Design review: an antibody Fv against a DUF6471 domain-containing protein

Target, from Pseudomonadota (possibly a single domain of the protein): MALDLEEWQKGASKMLKAELLDNDCSYKELSRKLERIGVKYDYRALANRINRGTFSAAFLLQCLVALGVRRLDVPEALIYHFKEQQ

Starting Fv: VH: QVHLVQSGAEVKEPGSSVTVSCKASGGTFSDYGFSWVRQAPGQGLEWMGGIRSIRGRTTSAQRFQGRVTFTADESTTTVYMDLSSLRSDDTAVYYCARAGIIVDGLDFPGSLGILGSWGQGTLVTVSS VL: EIVMTQSPATLSLSSGERATLSCRASRSIIDDLAWYQQKPGQAPRLLIYDASSRATGFSARFAGSGSGTEFTLTISSLQSEDSAIYYCQQYLEKSTLTFGQGTKVEIK

Predicted starting complex, target first:
């Protein structure tokens, strides 16, 4: 039972949004934090990219470093959907 | 478009506690923080604190520390505010508000701060 | 804590006049400022966010401006339905959100 690409992208979006919420960080604040580490992103462009869930792993790393996040949890729904051990 | 529906008015005695509930419907619950703001009769707005629904983290304004507790129930999409050791100057309308906005169909979840959607308010009267 | 101070306390103007409401922060909040409109017996409504961005459902007669410590809400051509109390609120300091004390706008 496979998830389509859009479902994976929603999972990625939710994962990063959870980190933003946990850090009380709006997209505008994230834009400010990224600029402090030399990464320029307009906050409307950030909103678009994060909402779609189509961002690269490099972009994800930039966001996590900007937030000061050291550990990232994979969404539980994705983990339980695919049980590969029997 | 989220709707926030709060529990009904309450009359309380000094020293007791009150719980105000706030049910969110018609929108995403887990991506947003919820703030509580109160307004005493004839007075301005006072932020009490809030909760982030996804991990249950809370922040309380300093003047309410030790007296207020915020909780969330994701299964019922409901947030709660418990205020203890009530006194007459706690008489107020208590609002819940969901932080964040939607602009041009894009979701802008916020911190606890941009209060884009408000409940109808719950009057809590503490008798003298 | 960031103290938000609004002026004037009450603004009484005729229909069609221009209202100017001021909000001052005790230290820079960049542009992390919201304005709310509250009519009697109702919950507040978000009017302006990020100092100058208008919320959905409000006329272009409402305009927010400012940055740093000084902010202004302008209501061009006042209408009877604009009679309300207007609050500014900062959200730069995440652990302690604060509101101004409000400006009451009365229309004749």
């Amino acid at each position: 039972m496979a998830l389509d690409l859009e479902e994976w992208q929603k999972g990625a979006s939710k994962m990063l949004k959870a980190e933003l919420l946990d850090n009380d960080c709006s997209y505008k604040e994230l834009s400010r934090k990224l600029e402090r580490i030399g990464v320029k992103y307009d906050y409307r462009a950030l909103a678009n990219r994060i909402n779609r869930g189509t961002f690269s792993a490099a972009f994800l790393l930039q966001c996590l470093v900007a937030l000061g996040v050291r550990r990232l949890d994979v969404p539980e729904a994705l983990i339980y959907h695919f049980k590969e051990q029997q | 478009q989220v709707h926030l529906v709060q529990s009904g008015a309450e009359v309380k005695e000094p020293g007791s506690s009150v719980t105000v509930s706030c049910k969110a419907s018609g929108g995403t619950f887990s991506d947003y923080g919820f703030s509580w703001v109160r307004q005493a009769p004839g007075q301005g707005l006072e932020w009490m604190g809030g909760i982030r629904s996804i991990r249950g983290r809370t922040t309380s304004a300093q003047r309410f520390q030790g007296r207020v507790t915020f909780t969330a129930d994701e299964s019922t999409t409901t947030v709660y505010m418990d205020l203890s050791s009530l006194r007459s100057d706690d008489t107020a309308v208590y609002y819940c508000a969901r932080a964040g906005i939607i602009v041009d169909g894009l979701d802008f979840p916020g911190s606890l701060g941009i209060l884009g959607s408000w409940g109808q308010g719950t009057l809590v009267t503490v008798s003298s | 804590e960031i103290v938000m101070t609004q002026s004037p306390a009450t603004l009484s103007l005729s229909s069609g006049e221009r209202a100017t409401l001021s909000c001052r922060a005790s230290r820079s909040i960049i542009d992390d400022l919201a304005w709310y409109q509250q009519k009697p017996g109702q919950a507040p409504r978000l009017l302006i966010y990020d100092a100058s961005s208008r919320a959905t459902g409000f006329s272009a007669r409402f305009a927010g401006s400012g940055s740093g410590t000084e902010f202004t809400l302008t209501i061009s051509s006042l209408q009877s339905e604009d009679s309300a109390i207007y609050y500014c609120q900062q959200y730069l300091e995440k652990s302690t959100l604060t509101f101004g004390q409000g400006t009451k706008v009365e229309i004749k």

Binder residues carry H: for the heavy chain or L: for the light chain, and unprefixed residues are the target's. Numbering is sequential along each chain. All structures here are computer models, and every effect on binding is predicted from them, not measured.

The site is mostly helical. In the starting model, CDR-H2 arginines meet an acidic patch of E19, D22 and D24, beside the hydrophobic L21. Light-chain aspartates meet a basic patch of K28 and R32. CDR-H3 lays H:F108 against Y27, Y43 and A47. Each step is made on, and compared with, the parent sequence, meaning the best design so far.

Step 1. H:D107L + L:D50W replaces an aspartate with a backbone hydrogen bond to N51 and another salt-bridged to K28. The flag on this pair is a predicted affinity loss. The variant cannot be placed reliably, so its contacts are unknown. Losing a charge partner for K28 is a plausible cause, though this step cannot separate the swaps.

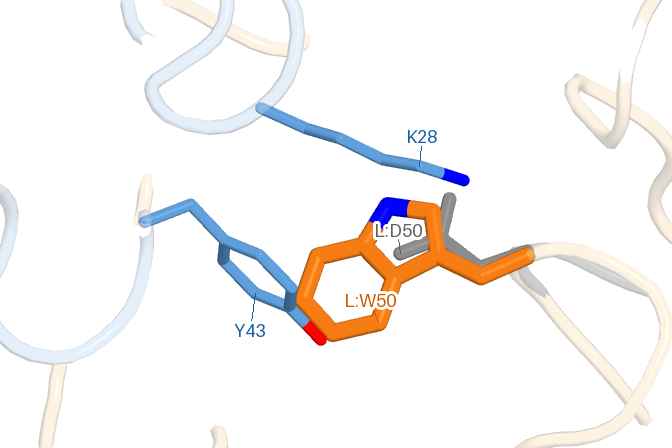
L:D50W near K28 and Y43, overlaid on the parent's pose, with the old side chain gray, the new one orange and target residues blue. The close-ups each come from a single predicted structure, whose polar contacts are dashed; a bond that most other predictions lack is treated as absent in the text.

Step 2. L:D50W alone removes the CDR-L2 aspartate that lies against K28 and pairs with its charge. On evaluation, this binder is predicted to bind more weakly than the parent sequence. Again no dependable pose emerges. This swap is enough to do harm, probably because tryptophan adds bulk and cannot offset the lysine's charge.

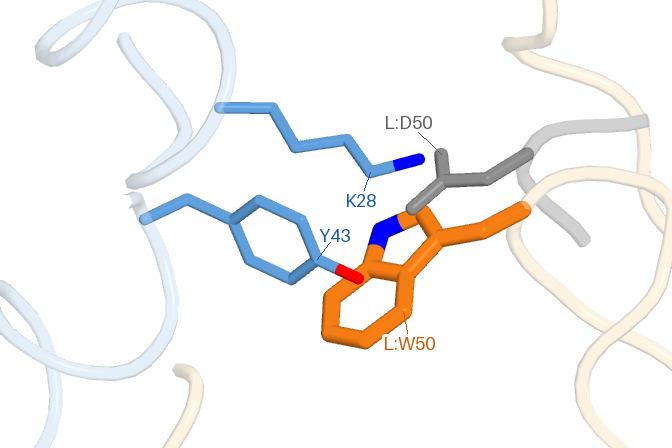
L:D50W with target K28 and Y43.

Step 3. H:D107L + H:S111Y + L:D31Q + L:D50F alters the residues touching N51 and D24, along with acids that bridge to K28 and, for L:D31, to R32. The binder with these swaps is a weaker predicted hit than the parent sequence. Its position on the target is uncertain. Reduced negative charge opposite the basic patch is a likely contributor, but no single swap can be blamed.

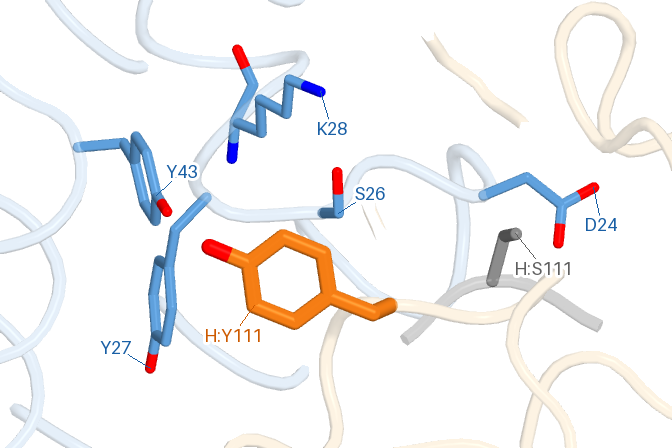
H:S111Y overlaid on the parent's pose, with D24, S26, Y27, K28 and Y43.

Step 4. H:S111V + L:K94A changes residues that both rest against D24. The lysine also hydrogen-bonds to the D24 backbone and pairs with E29. The binder bearing these swaps is expected to engage the target less tightly than the parent sequence does. The modelling leaves its contacts unresolved. Alanine cannot supply the lysine's polar interactions, and valine may suit the charged D24 less well than serine.

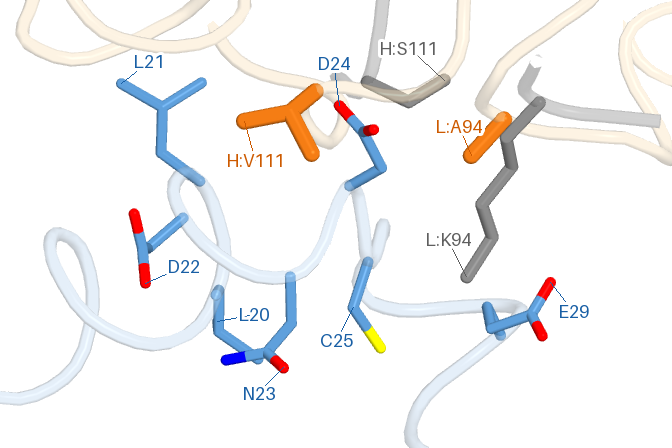
L:K94A + H:S111V overlaid on the parent's pose, with target residues L20 to C25 and E29.

Step 5. H:G110R + L:D32L replaces a CDR-H3 glycine that grazes L21 and a CDR-L1 aspartate bridging to K28 and R32. Introduce both and what you get is a computed decline in binding. No trustworthy pose results. Both swaps make the binder more positive near K28, which may explain the decline.

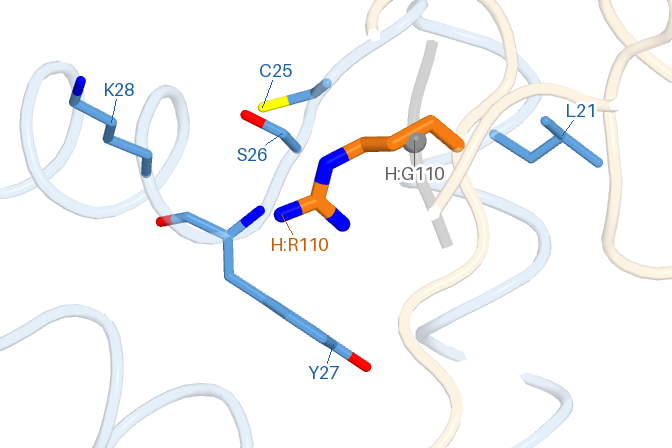
H:G110R overlaid on the parent's pose, with L21, C25, S26, Y27 and K28.

Step 6. H:D107G removes the side chain from the CDR-H3 residue with a backbone hydrogen bond to N51. The flag here is no predicted change in affinity, and the swap is not kept. Glycine only brushes N51. H:R55 loses its E19 bridge and D22 packing, and H:S111 eases off D24, while L:Y49 gains a hydrogen bond to R44. This aspartate's side chain appears dispensable.

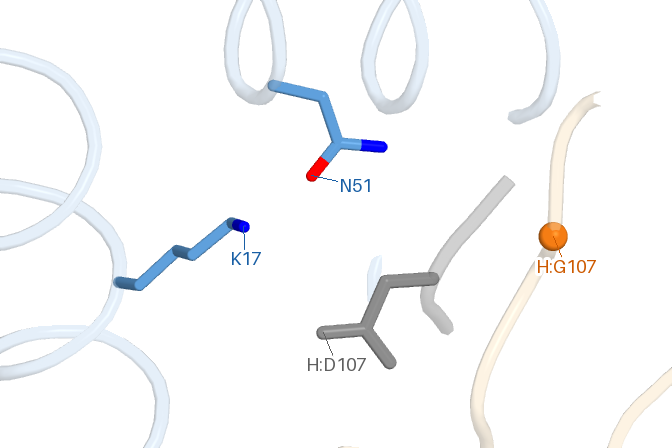
H:D107G with target K17 and N51.

Step 7. H:S30N + H:G110T + L:D31G + L:D32N combines swaps at marginal heavy-chain contacts, near K14 and L21, with removal of the CDR-L1 acids that bridge to K28 and R32. Once evaluated, this binder is expected to bind more weakly than the parent sequence. It has no well-defined placement. The missing acids are the likeliest cause, although the heavy-chain swaps may contribute.

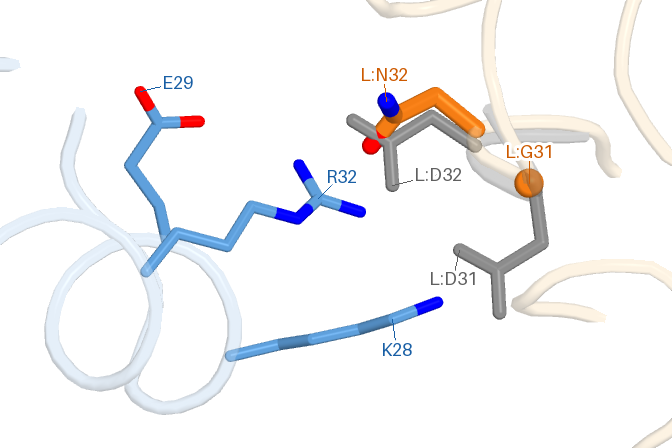
L:D32N + L:D31G overlaid on the parent's pose, with K28, E29 and R32.

Step 8. H:R52E + L:D31R reverses the charges of an arginine that contacts L21 and pairs with D24, and of an aspartate that pairs with K28 and R32. The binder with both reversals is a weaker computed hit than the parent sequence. Its contacts cannot be assigned. In the parent's pose each new residue would face like charges, so repulsion is a reasonable inference.

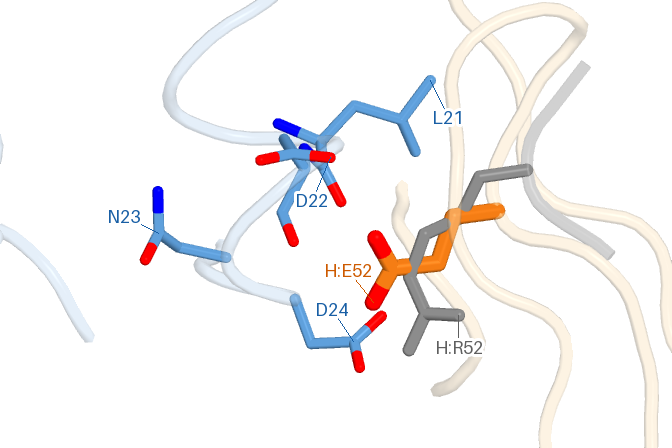
H:R52E overlaid on the parent's pose, with L21, D22, N23 and D24.

Step 9. L:I30L changes a CDR-L1 residue at the fringe of R32. The binder bearing it is predicted to engage the target about as tightly as the parent sequence, which stays in place. Leucine makes the same glancing contact. Exchanging one aliphatic isomer for another presumably offers the arginine nothing new.

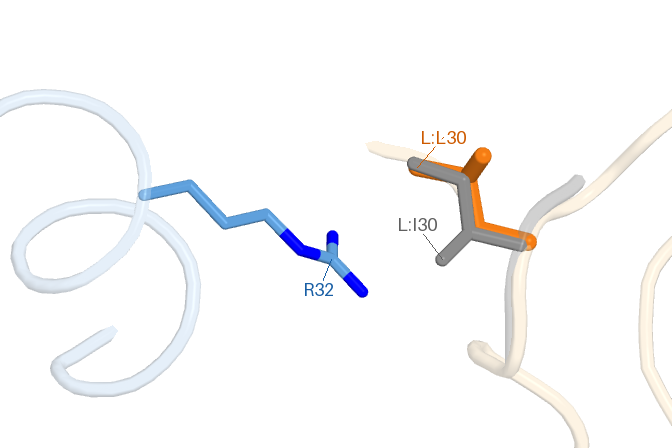
L:I30L with target R32.

Step 10. H:L106F enlarges a CDR-H3 residue that sits against N48. Introduce it and you get essentially no shift in predicted binding, so the starting design remains the parent sequence. Phenylalanine finds no lasting contact. The H:R55 bridge to E19 and the H:D107 bond to N51 disappear, while L:S53 gains a hydrogen bond to R44. These changes may offset one another, or simply matter little.

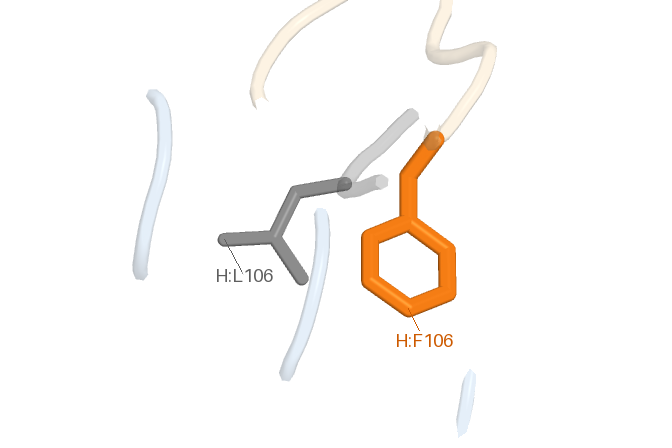
H:L106F, with the parent overlaid on the new pose and no target residue near enough to draw.

Step 11. H:R55H + H:G110Y replaces the arginine bridging to E19 and D22 and the glycine that skims L21. The flag on this pair is a predicted affinity gain, and both swaps enter the parent sequence. Tyrosine settles against S26, while histidine holds no consistent contact. Packing against L21 passes from H:R52 to H:S53. The aromatic ring may fill space that glycine leaves empty, but neither swap is tested alone.

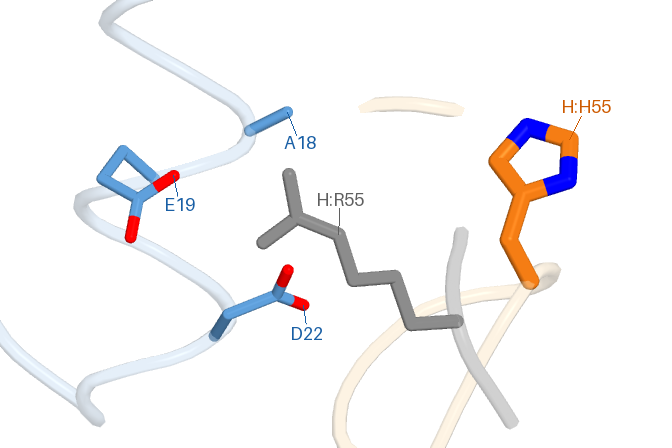
H:R55H with target A18, E19 and D22.

Step 12. L:D32W puts tryptophan in place of an aspartate paired with K28 and R32. On evaluation, this binder is predicted to bind far more weakly than the parent sequence. The models do not settle on a pose. Lost charge pairing, perhaps worsened by crowding, would fit both this result and the earlier combinations carrying leucine or asparagine here.

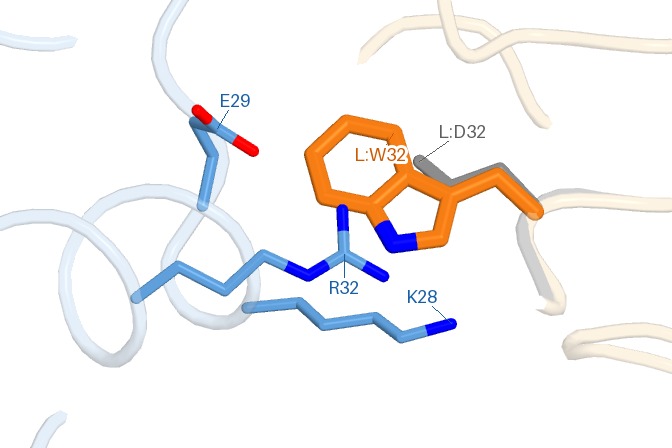
L:D32W overlaid on the parent's pose, with K28, E29 and R32.

Step 13. H:S53A removes the hydroxyl from a CDR-H2 serine lying against L21. The binder with this swap is a stronger predicted hit and becomes the parent sequence. Alanine scarcely reaches L21, but H:R52 and H:I54 now close against it, and H:D31 gains a salt bridge to K14. Packing of H:R52 with D24 and of L:I30 with R32 is lost. The benefit may be indirect, through a better seating of the loop around L21.

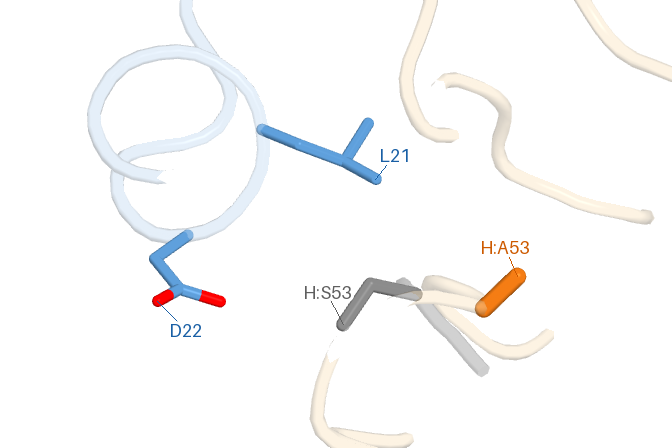
H:S53A with target L21 and D22.

Step 14. H:A53P + H:I54R + H:V103I + L:I30E changes an alanine grazing L21, an isoleucine against A18 and L21, a valine without a stable contact, and an isoleucine at the edge of R32. The binder bearing all four is modelled as engaging the target more tightly, and it becomes the parent sequence. H:R54 keeps contact with L21 and bridges to D22, H:I103 reaches R44, and L:E30 lies along R32 in a salt bridge. H:P53 has no persistent contact. H:D31 trades bridges to K14 and K17 for contact with L21, H:S30 loses a hydrogen bond to K14, and H:R52 gains one to the L21 backbone. Better charge matching at both patches is a plausible reason, but the credit belongs to the set.

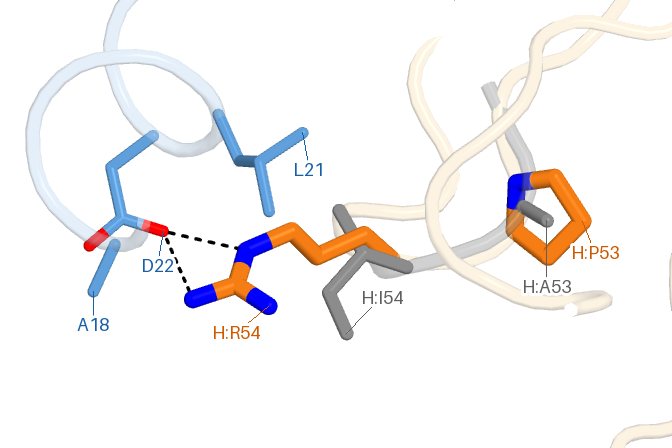
H:I54R + H:A53P near A18, L21 and D22, with the parent overlaid on the new pose.

Step 15. L:E30Y replaces the glutamate newly paired with R32. Introduce it and what you get is a steep decline in predicted binding. Tyrosine still lies against R32, and H:S111 gains a hydrogen bond to D24, but the salt bridge is gone. Charge therefore seems to matter more here than surface contact.

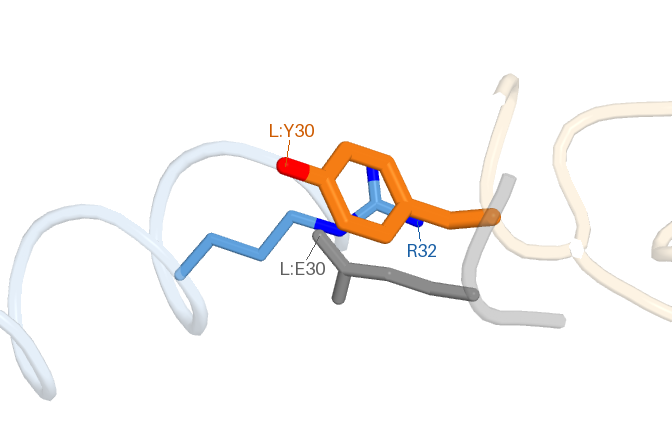
L:E30Y with target R32.

Step 16. L:D31Q substitutes a neutral amide for an acid bridging to K28 and R32. The flag on this swap is a large predicted affinity loss. Glutamine only grazes K28. In the heavy chain, H:D31 moves from L21 to K17, H:R54 leaves L21, and H:R52 exchanges its L21 backbone bond for packing. Polarity without charge is apparently insufficient, and the distant changes suggest that the whole Fv shifts.

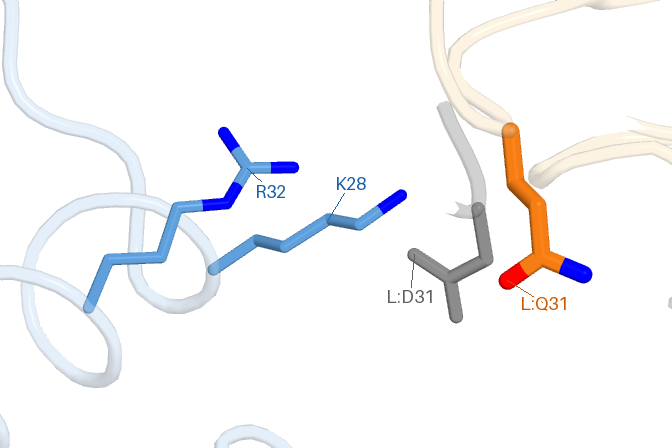
L:D31Q with target K28 and R32.

The best design comes from step 14 and is predicted to bind far more strongly than the start, with a confidently modelled interface. It carries H:S53P + H:I54R + H:R55H + H:V103I + H:G110Y + L:I30E.

Final Fv: VH: QVHLVQSGAEVKEPGSSVTVSCKASGGTFSDYGFSWVRQAPGQGLEWMGGIRPRHGRTTSAQRFQGRVTFTADESTTTVYMDLSSLRSDDTAVYYCARAGIIIDGLDFPYSLGILGSWGQGTLVTVSS VL: EIVMTQSPATLSLSSGERATLSCRASRSIEDDLAWYQQKPGQAPRLLIYDASSRATGFSARFAGSGSGTEFTLTISSLQSEDSAIYYCQQYLEKSTLTFGQGTKVEIK

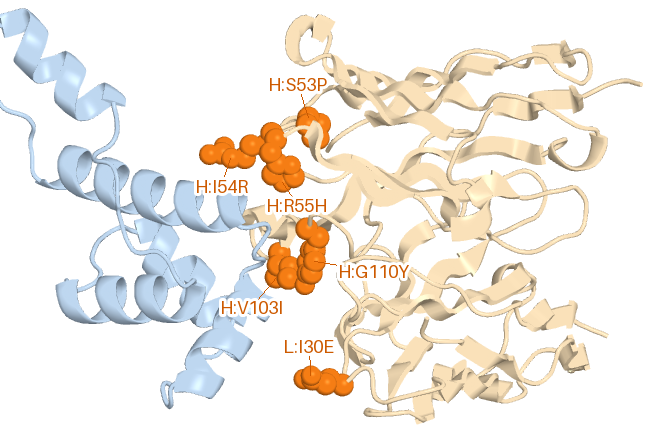
The final complex, with the target pale blue, the binder pale orange and side chains that differ from the start as orange spheres.

The predictions most clearly favor acidic side chains facing K28 and R32, supplied by L:E30, L:D31, L:D32 and L:D50. Replacing any one of these alone weakens predicted binding. Opposite D22 and D24 they favor a basic CDR-H2, with H:R52, H:R54 and H:R57 forming salt bridges. In the final model H:H55 also hydrogen-bonds to D24, and H:D31 and H:R54 cover L21.

In CDR-H3, the favored design uses hydrophobic and aromatic side chains: H:F108 against Y27, Y43, R44 and A47, H:I103 against R44, and H:Y110 against S26. Their individual worth is less certain, since H:F108 is never varied and the others arrive in combinations. H:L106 and H:D107 each tolerate the one swap tested alone there. The predictions argue against reversing charges at either patch, and against trading the light-chain acids for aromatic or neutral polar residues.